# Side-chain edits in a minibinder against Helicobacter isochorismatase

The target was isochorismatase from Helicobacter.

Target sequence: MRSILKTKRTLFVCVDVQEKIIEHMAYKDKVIKNTNILLESATQLGIPTLVTEQYPKGLGKTHSTITIPKNARVLEKTSFGIFGDEKIASFIAQSKAKTLIFFGIETHICVLQSIIEARNLGYECLLAADACSSRDEQSHQLALNFFNTQGVVMLPTESILFRILGDCKHSSFKAISALIK

Starting binder sequence: MRLTPEEVAERIRRTGRRSDYEALFRIARENPDDERIRRIVEVAVEVGKKSGSKSALMNARFLALGILDED

Folding the sequences together gives this model.
């Protein structure tokens, strides 16, 4: 494992942070805050981003407080895991990503199933754990324990972003530090 | 024990389950410059496209897009 995270083959994956789902999450405000930090940082760093929406006709679109990057791809699904949707799977395959950085909701359902699918396909998976939540705190913690037993890298949002920056001389350091602080 | 690329390809010909396509995808990504493995993927894509199965076609397209850079 390298101390610096290379982003050339990296995709940010924002899972189902939607109007009618997020209101019930144990860590609603933290998920919103850290999702916005991750999405704005992806813009600053030129990292491609996928935003998924579970059945938005019934569950609403991505929450209005989330600023979706202009170059992000927003795709709908009815499967819980993201690879269960053909358009989403094709987008990820075409992105040539080796590393997927997951955040969103719910930790123990859509996020969990997506990470299982991605690992079966051989993707390196990182979880921004403080940008994830479930309705129930215990369900969230059980999913994190499962990820730990599987060797999924779980880190705070700040840790992931600073591994990408690698050095305070990075051209995006000031902009990203300002988002976090 | 992990299956060889040839064993996975044979499973695709015989049964064509999603898990066999996933395994071949993983093997190919772990060996990006191996021409033998690339040729095995090319054959597996053709098998899936000719199968007449919607799921096999979808799996074959995933391999083609992700491994072969084909549209």
């Amino acid at each position: 494992m390298r101390s610096i995270l290379k982003t050339k083959r990296t995709l940010f994956v924002c899972v189902d942070v939607q109007e009618k789902i997020i209101e019930h999450m144990a860590y609603k405000d933290k998920v919103i805050k850290n999702t916005n930090i991750l999405l704005e940082s992806a813009t600053q760093l030129g990292i491609p981003t996928l935003v998924t929406e579970q059945y938005p006709k019934g569950l609403g679109k991505t929450h209005s407080t989330i600023t979706i990057p202009k170059n992000a791809r927003v795709l709908e699904k009815t499967s819980f895991g993201i690879f269960g949707d053909e358009k989403i799977a094709s987008f990820i395959a075409q992105s040539k990503a080796k590393t997927l950085i997951f955040f969103g909701i719910e930790t123990h359902i859509c996020v969990l199933q997506s990470i299982i699918e991605a690992r079966n396909l051989g993707y390196e998976c990182l979880l921004a754990a403080d940008a994830c939540s479930s309705r129930d705190e215990q369900s969230h913690q059980l999913a994190l324990n499962f990820f730990n037993t599987q060797g999924v890298v779980m880190l705070p949002t700040e840790s992931i972003l600073f591994r990408i920056l690698g050095d305070c001389k990075h051209s995006s350091f000031k902009a990203i530090s300002a988002l976090i602080k | 024990m992990r299956l060889t690329p040839e064993e996975v390809a044979e499973r695709i010909r015989r049964t064509g389950r999603r898990s066999d396509y996933e395994a071949l995808f993983r093997i190919a990504r772990e060996n990006p410059d191996d021409e033998r493995i690339r040729r095995i993927v090319e054959v597996a894509v053709e098998v899936g496209k000719k199968s007449g199965s919607k799921s096999a076609l979808m799996n074959a397209r995933f391999l083609a897009l992700g491994i072969l850079d084909e549209d």

All structures and binding outcomes here were computed predictions, not measurements.

## 1. E22K/F62D

In the starting binder, E22 lay against target L121, and F62 contacted target F83, A89, A93 and L121. The variant was far less likely to bind, by the model, and could not be placed reliably. Putting a carboxylate into that hydrophobic patch was probably costly, although the reversed charge at position 22 may have contributed.

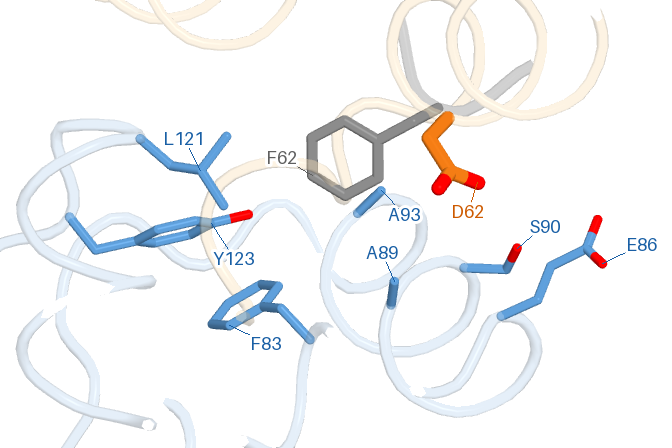
F62D overlaid on the earlier pose near target F83, A89, A93 and L121, with the old side chain gray, the new one orange and target residues blue. Here and below, any dashes link polar atoms that lie close in one sampled model; some don't hold up in repeat predictions, and the text doesn't count them.

## 2. R26Y/L65I

Binder R26 hydrogen-bonded to the backbone of target N120 and touched G122, while binder L65 rested on target S90 and Q94 and made a backbone hydrogen bond to K96. The modelled interaction got weaker. No dependable pose emerged, so the edits could not be told apart, and the starting binder remained the working design.

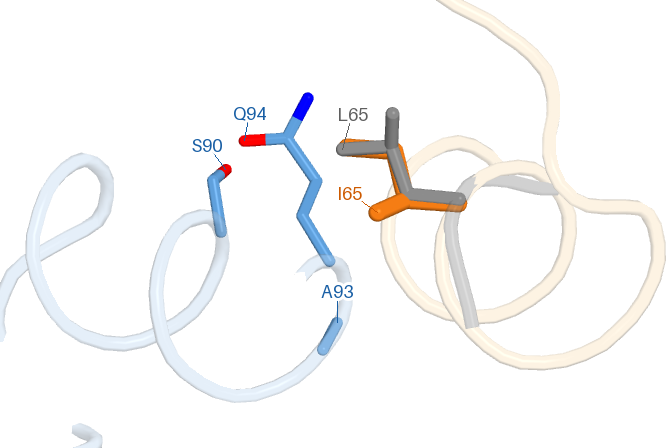
L65I overlaid on the earlier pose beside target S90, A93 and Q94.

## 3. E22Y/L65R

These edits replaced the binder's glutamate beside target L121 and its leucine beside target S90 and Q94. The result was a predicted gain, and the variant became the working design. Y22 kept the L121 contact, while R65 formed a salt bridge with target E86, hydrogen-bonded to S90 and lay along Q94. Arginine plausibly suited this polar, acidic stretch of helix, though neither edit was tested alone.

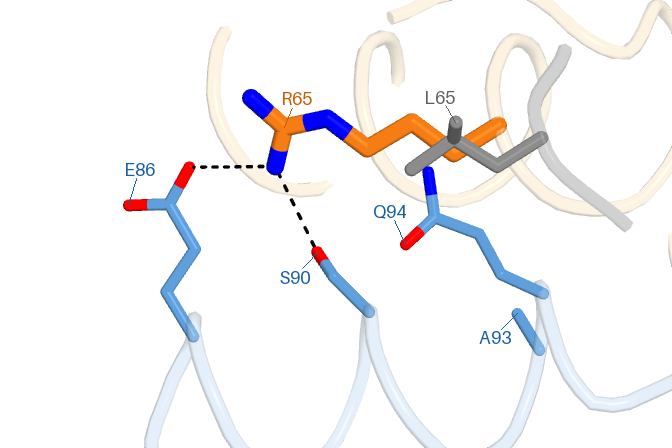
L65R with target E86, S90, A93 and Q94.

## 4. Y22F/R65E

Binder Y22, against target L121, lost its hydroxyl, and binder R65, paired with target E86, had its charge reversed. By the model, this variant was less likely to bind. F22 touched target F83 and L121, and E65 hydrogen-bonded to target S90 and Q94, but the salt bridge was gone. Those hydrogen bonds perhaps could not offset placing one acid near another.

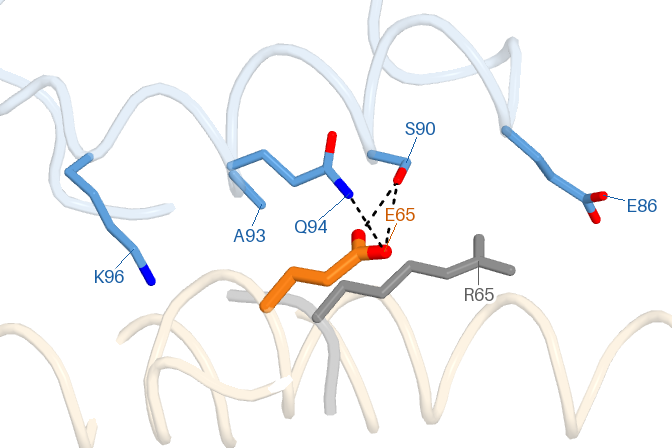
R65E with target E86, S90, Q94 and K96.

## 5. R26W

In the working design, R26 hydrogen-bonded to the backbone of target R119 and N120 and touched G122. Tryptophan brought a large predicted loss, leaving the binding mode uncertain. In this sequence context, the rigid indole may have been unable to replace the flexible arginine's hydrogen bonds.

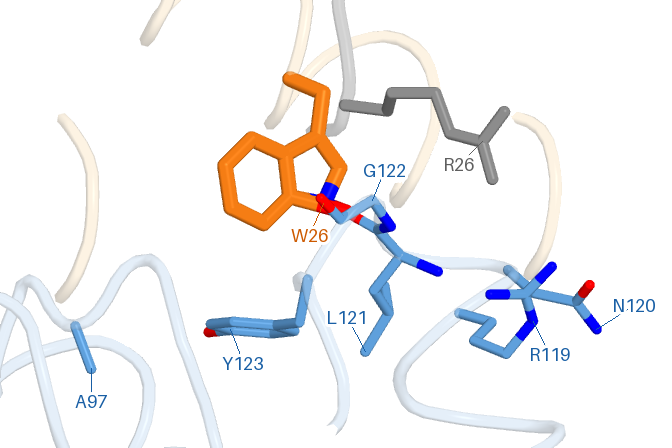
R26W near target R119, N120, L121 and G122.

## 6. M58F/E70L

Binder M58 lay against target E86, and binder E70, in the terminal loop, only grazed target Q94. The modelled interaction got stronger, and both edits were carried forward. F58 spread over target G84, D85, E86 and A89, whereas L70 made no lasting contact. The ring's broader coverage was a plausible cause, but an indirect effect of L70 could not be excluded.

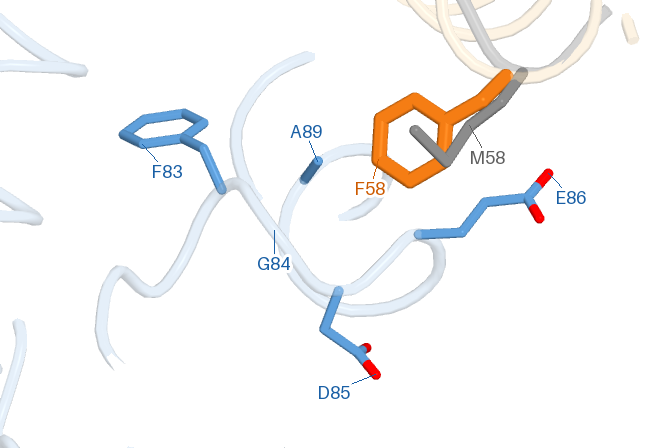
M58F with target G84, D85, E86 and A89.

## 7. Y22M

Binder Y22 rested on target L121. With methionine in its place, predicted binding was essentially unchanged, and the working design kept tyrosine. M22 touched target E117 as well as L121, suggesting that a flexible nonpolar chain could serve as well as a ring.

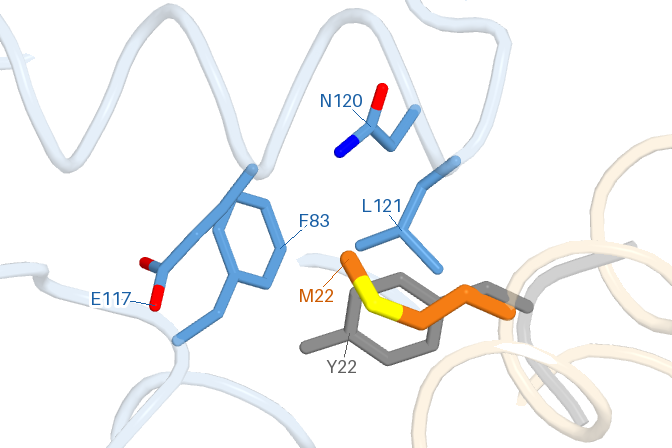
Y22M with target F83, E117 and L121.

## 8. R29H/G66A

Binder R29 hydrogen-bonded to the backbone of target A97 and leaned on Y123, and the backbone of binder G66 hydrogen-bonded to target K96. The variant was much less likely to bind, by the model, and had no trustworthy pose. Histidine may have been too short to reach A97, or alanine's methyl group may have crowded the target loop.

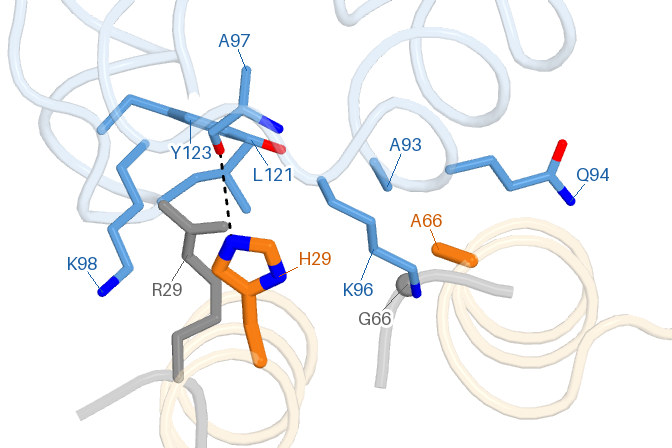
R29H/G66A near target K96, A97 and Y123.

## 9. R61I

Binder R61 formed a second salt bridge with target E86, alongside binder R65. Replacing it weakened the modelled interaction. I61 merely brushed target S90, and R65 lost its own bridge to E86. The two arginines therefore seemed to work together around the acid.

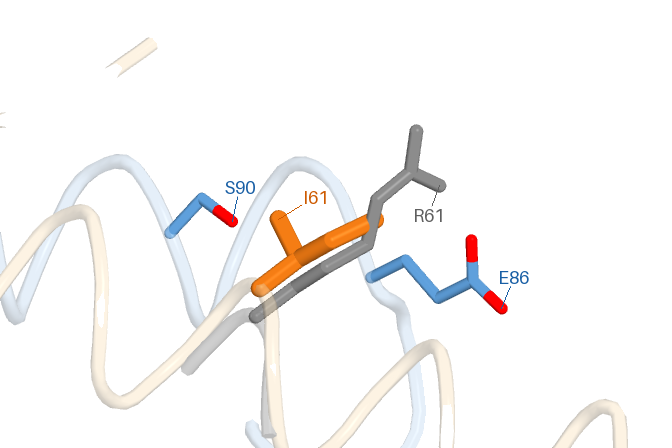
R61I with target E86 and S90.

## 10. R26L/F58I

Binder R26 hydrogen-bonded to the backbone of target N120 and touched L121 and G122, while binder F58 covered target G84 to E86 and A89. A large predicted loss followed, with no reliable placement of the binder. Leucine had no side-chain hydrogen-bond donor and isoleucine offered less surface than phenylalanine, so either could have been responsible.

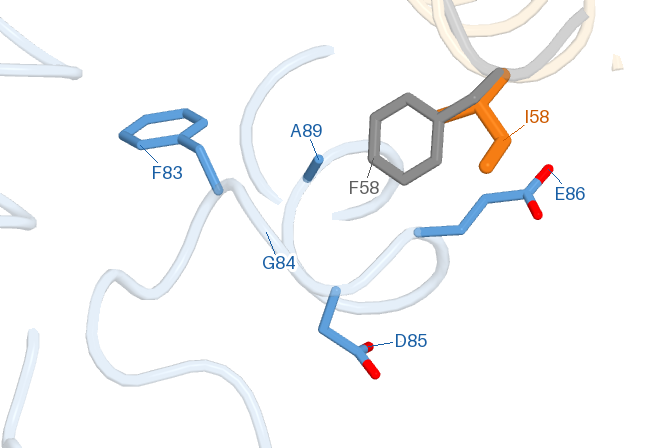
F58I overlaid on the earlier pose near target G84, D85, E86 and A89.

## 11. R18Q

Binder R18 formed a salt bridge with target E117. The modelled interaction was about as strong with glutamine, and the edit was not retained. Q18 made no persistent contact, which implied that this bridge had added little.

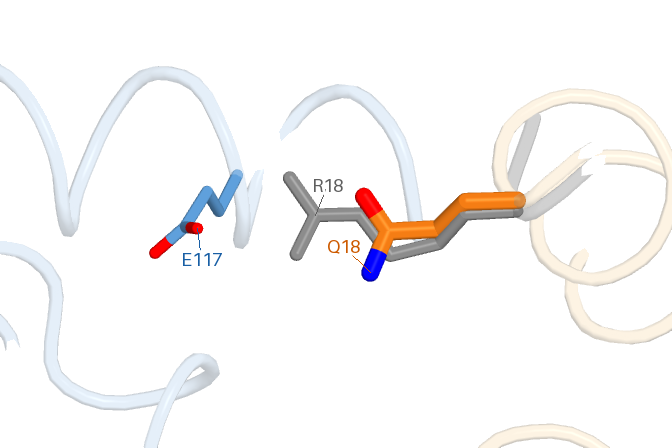
R18Q with target E117.

## 12. Y22M/R26W

Binder Y22 lay on target L121, and binder R26 contacted target N120, L121 and G122. This variant was more likely to bind, by the model, and became the working design.

The pose shifted. M22 stayed on L121, while W26 lay against target K98, G122 and Y123 and hydrogen-bonded to the L121 backbone. Binder R29 gained a hydrogen bond to the backbone of target K96, and binder F62 reached target Y123, while binder F25 lost L121 and Y123.

Y22M alone had been neutral, and R26W a large predicted loss in variant 5. Flexible methionine may have allowed the shift that accommodated the indole, although F58 and L70 had also been added since variant 5.

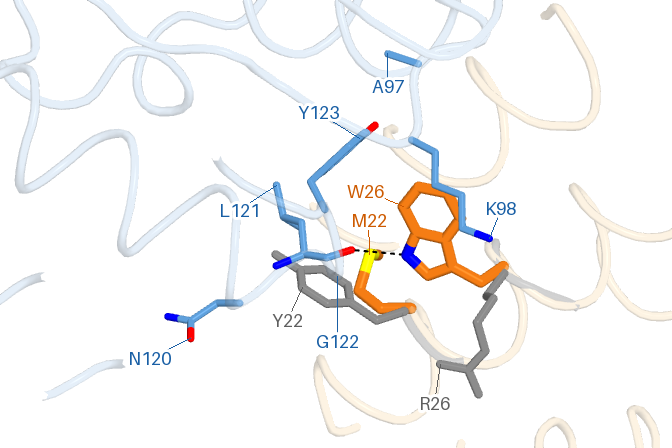
Y22M/R26W, with the old binder overlaid on the new pose, near target K98, L121, G122 and Y123.

## 13. R18Q

In the shifted pose, binder R18 no longer paired with target E117 and only skimmed N120 and L121. Glutamine gave a predicted gain and was carried forward. Q18 settled against target N120, and binder E30 gained a salt bridge with target K98. Unlike in variant 11, there was no bridge to give up, and the shorter, neutral side chain may have fitted the new pose better.

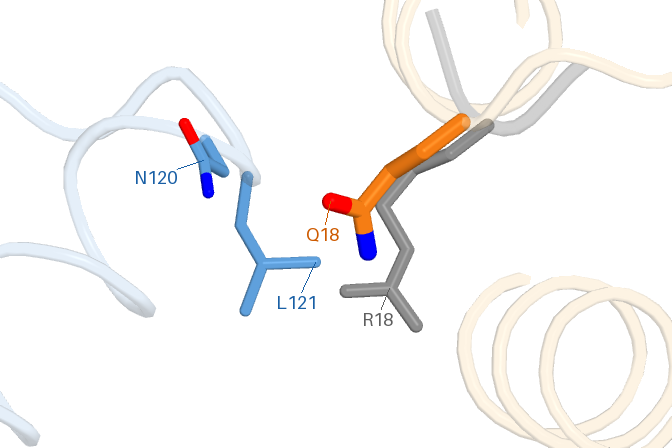
R18Q with target N120 and L121.

## 14. F62N

Binder F62 now contacted target F83, A89, A93, L121 and Y123. Asparagine made the modelled interaction far weaker, and no credible pose remained. Consistent with variant 1, a small polar side chain seemed unable to fill this hydrophobic site.

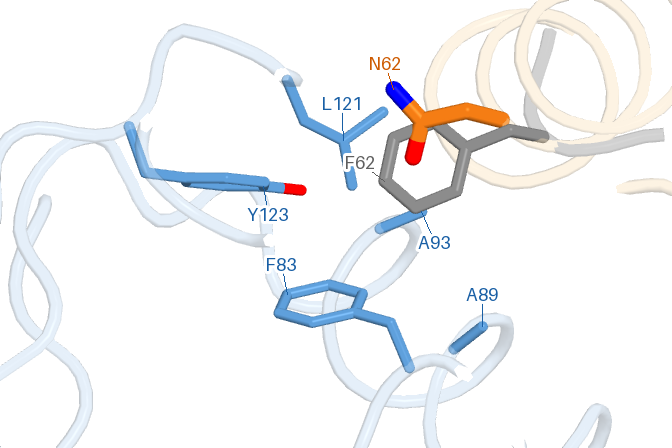
F62N near target F83, A89, A93, L121 and Y123.

## 15. R13K/L70A

Neither binder R13, in the first helix, nor binder L70 touched the target consistently. The variant showed a large predicted loss, and its position on the target was unresolved. Interface contacts did not explain this result.

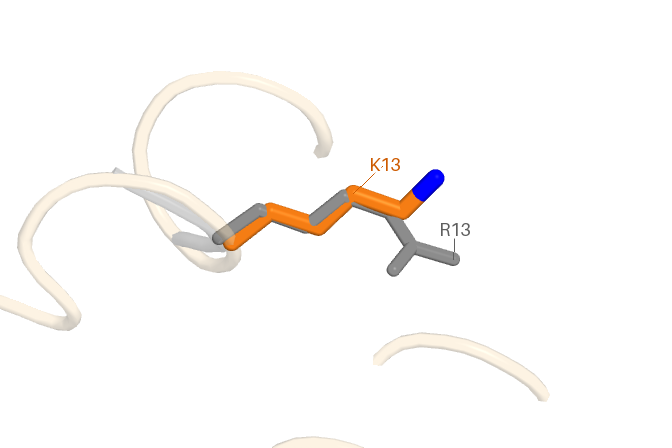
R13K overlaid on the earlier pose, with no target residue close enough to be drawn.

## The final design and what the target favored

Variant 13 was the best overall and, by the model, far more likely to bind than the starting design, with a confidently predicted interface. It carried R18Q/E22M/R26W/M58F/L65R/E70L.

Final binder sequence: MRLTPEEVAERIRRTGRQSDYMALFWIARENPDDERIRRIVEVAVEVGKKSGSKSALFNARFLARGILDLD

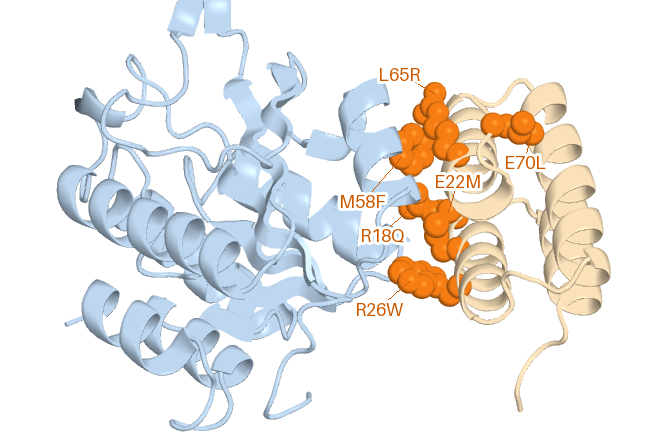
The final complex, with the target pale blue, the binder pale orange and side chains that differ from the start as orange spheres.

The predictions favored a hydrophobic centre with polar partners around it. On the binder's fourth helix, this meant F62 in the patch formed by target F83, A89, A93, L121 and Y123, with R61 and R65 paired to target E86. Phenylalanine at binder position 58, beside target A89, was also favored, though never tested alone.

On the binder's second helix, the predictions favored M22 on target L121 together with W26 against target K98, G122 and Y123. In that pose, neutral Q18 suited target N120, binder R29 hydrogen-bonded to the backbone of target K96 and A97, and binder E30 paired with target K98.

The predictions argued against small polar or acidic residues at binder position 62, against removing positive charge near target E86, and against transferring W26 without its accompanying edits. Even binder residues away from the interface could not be assumed safe to change.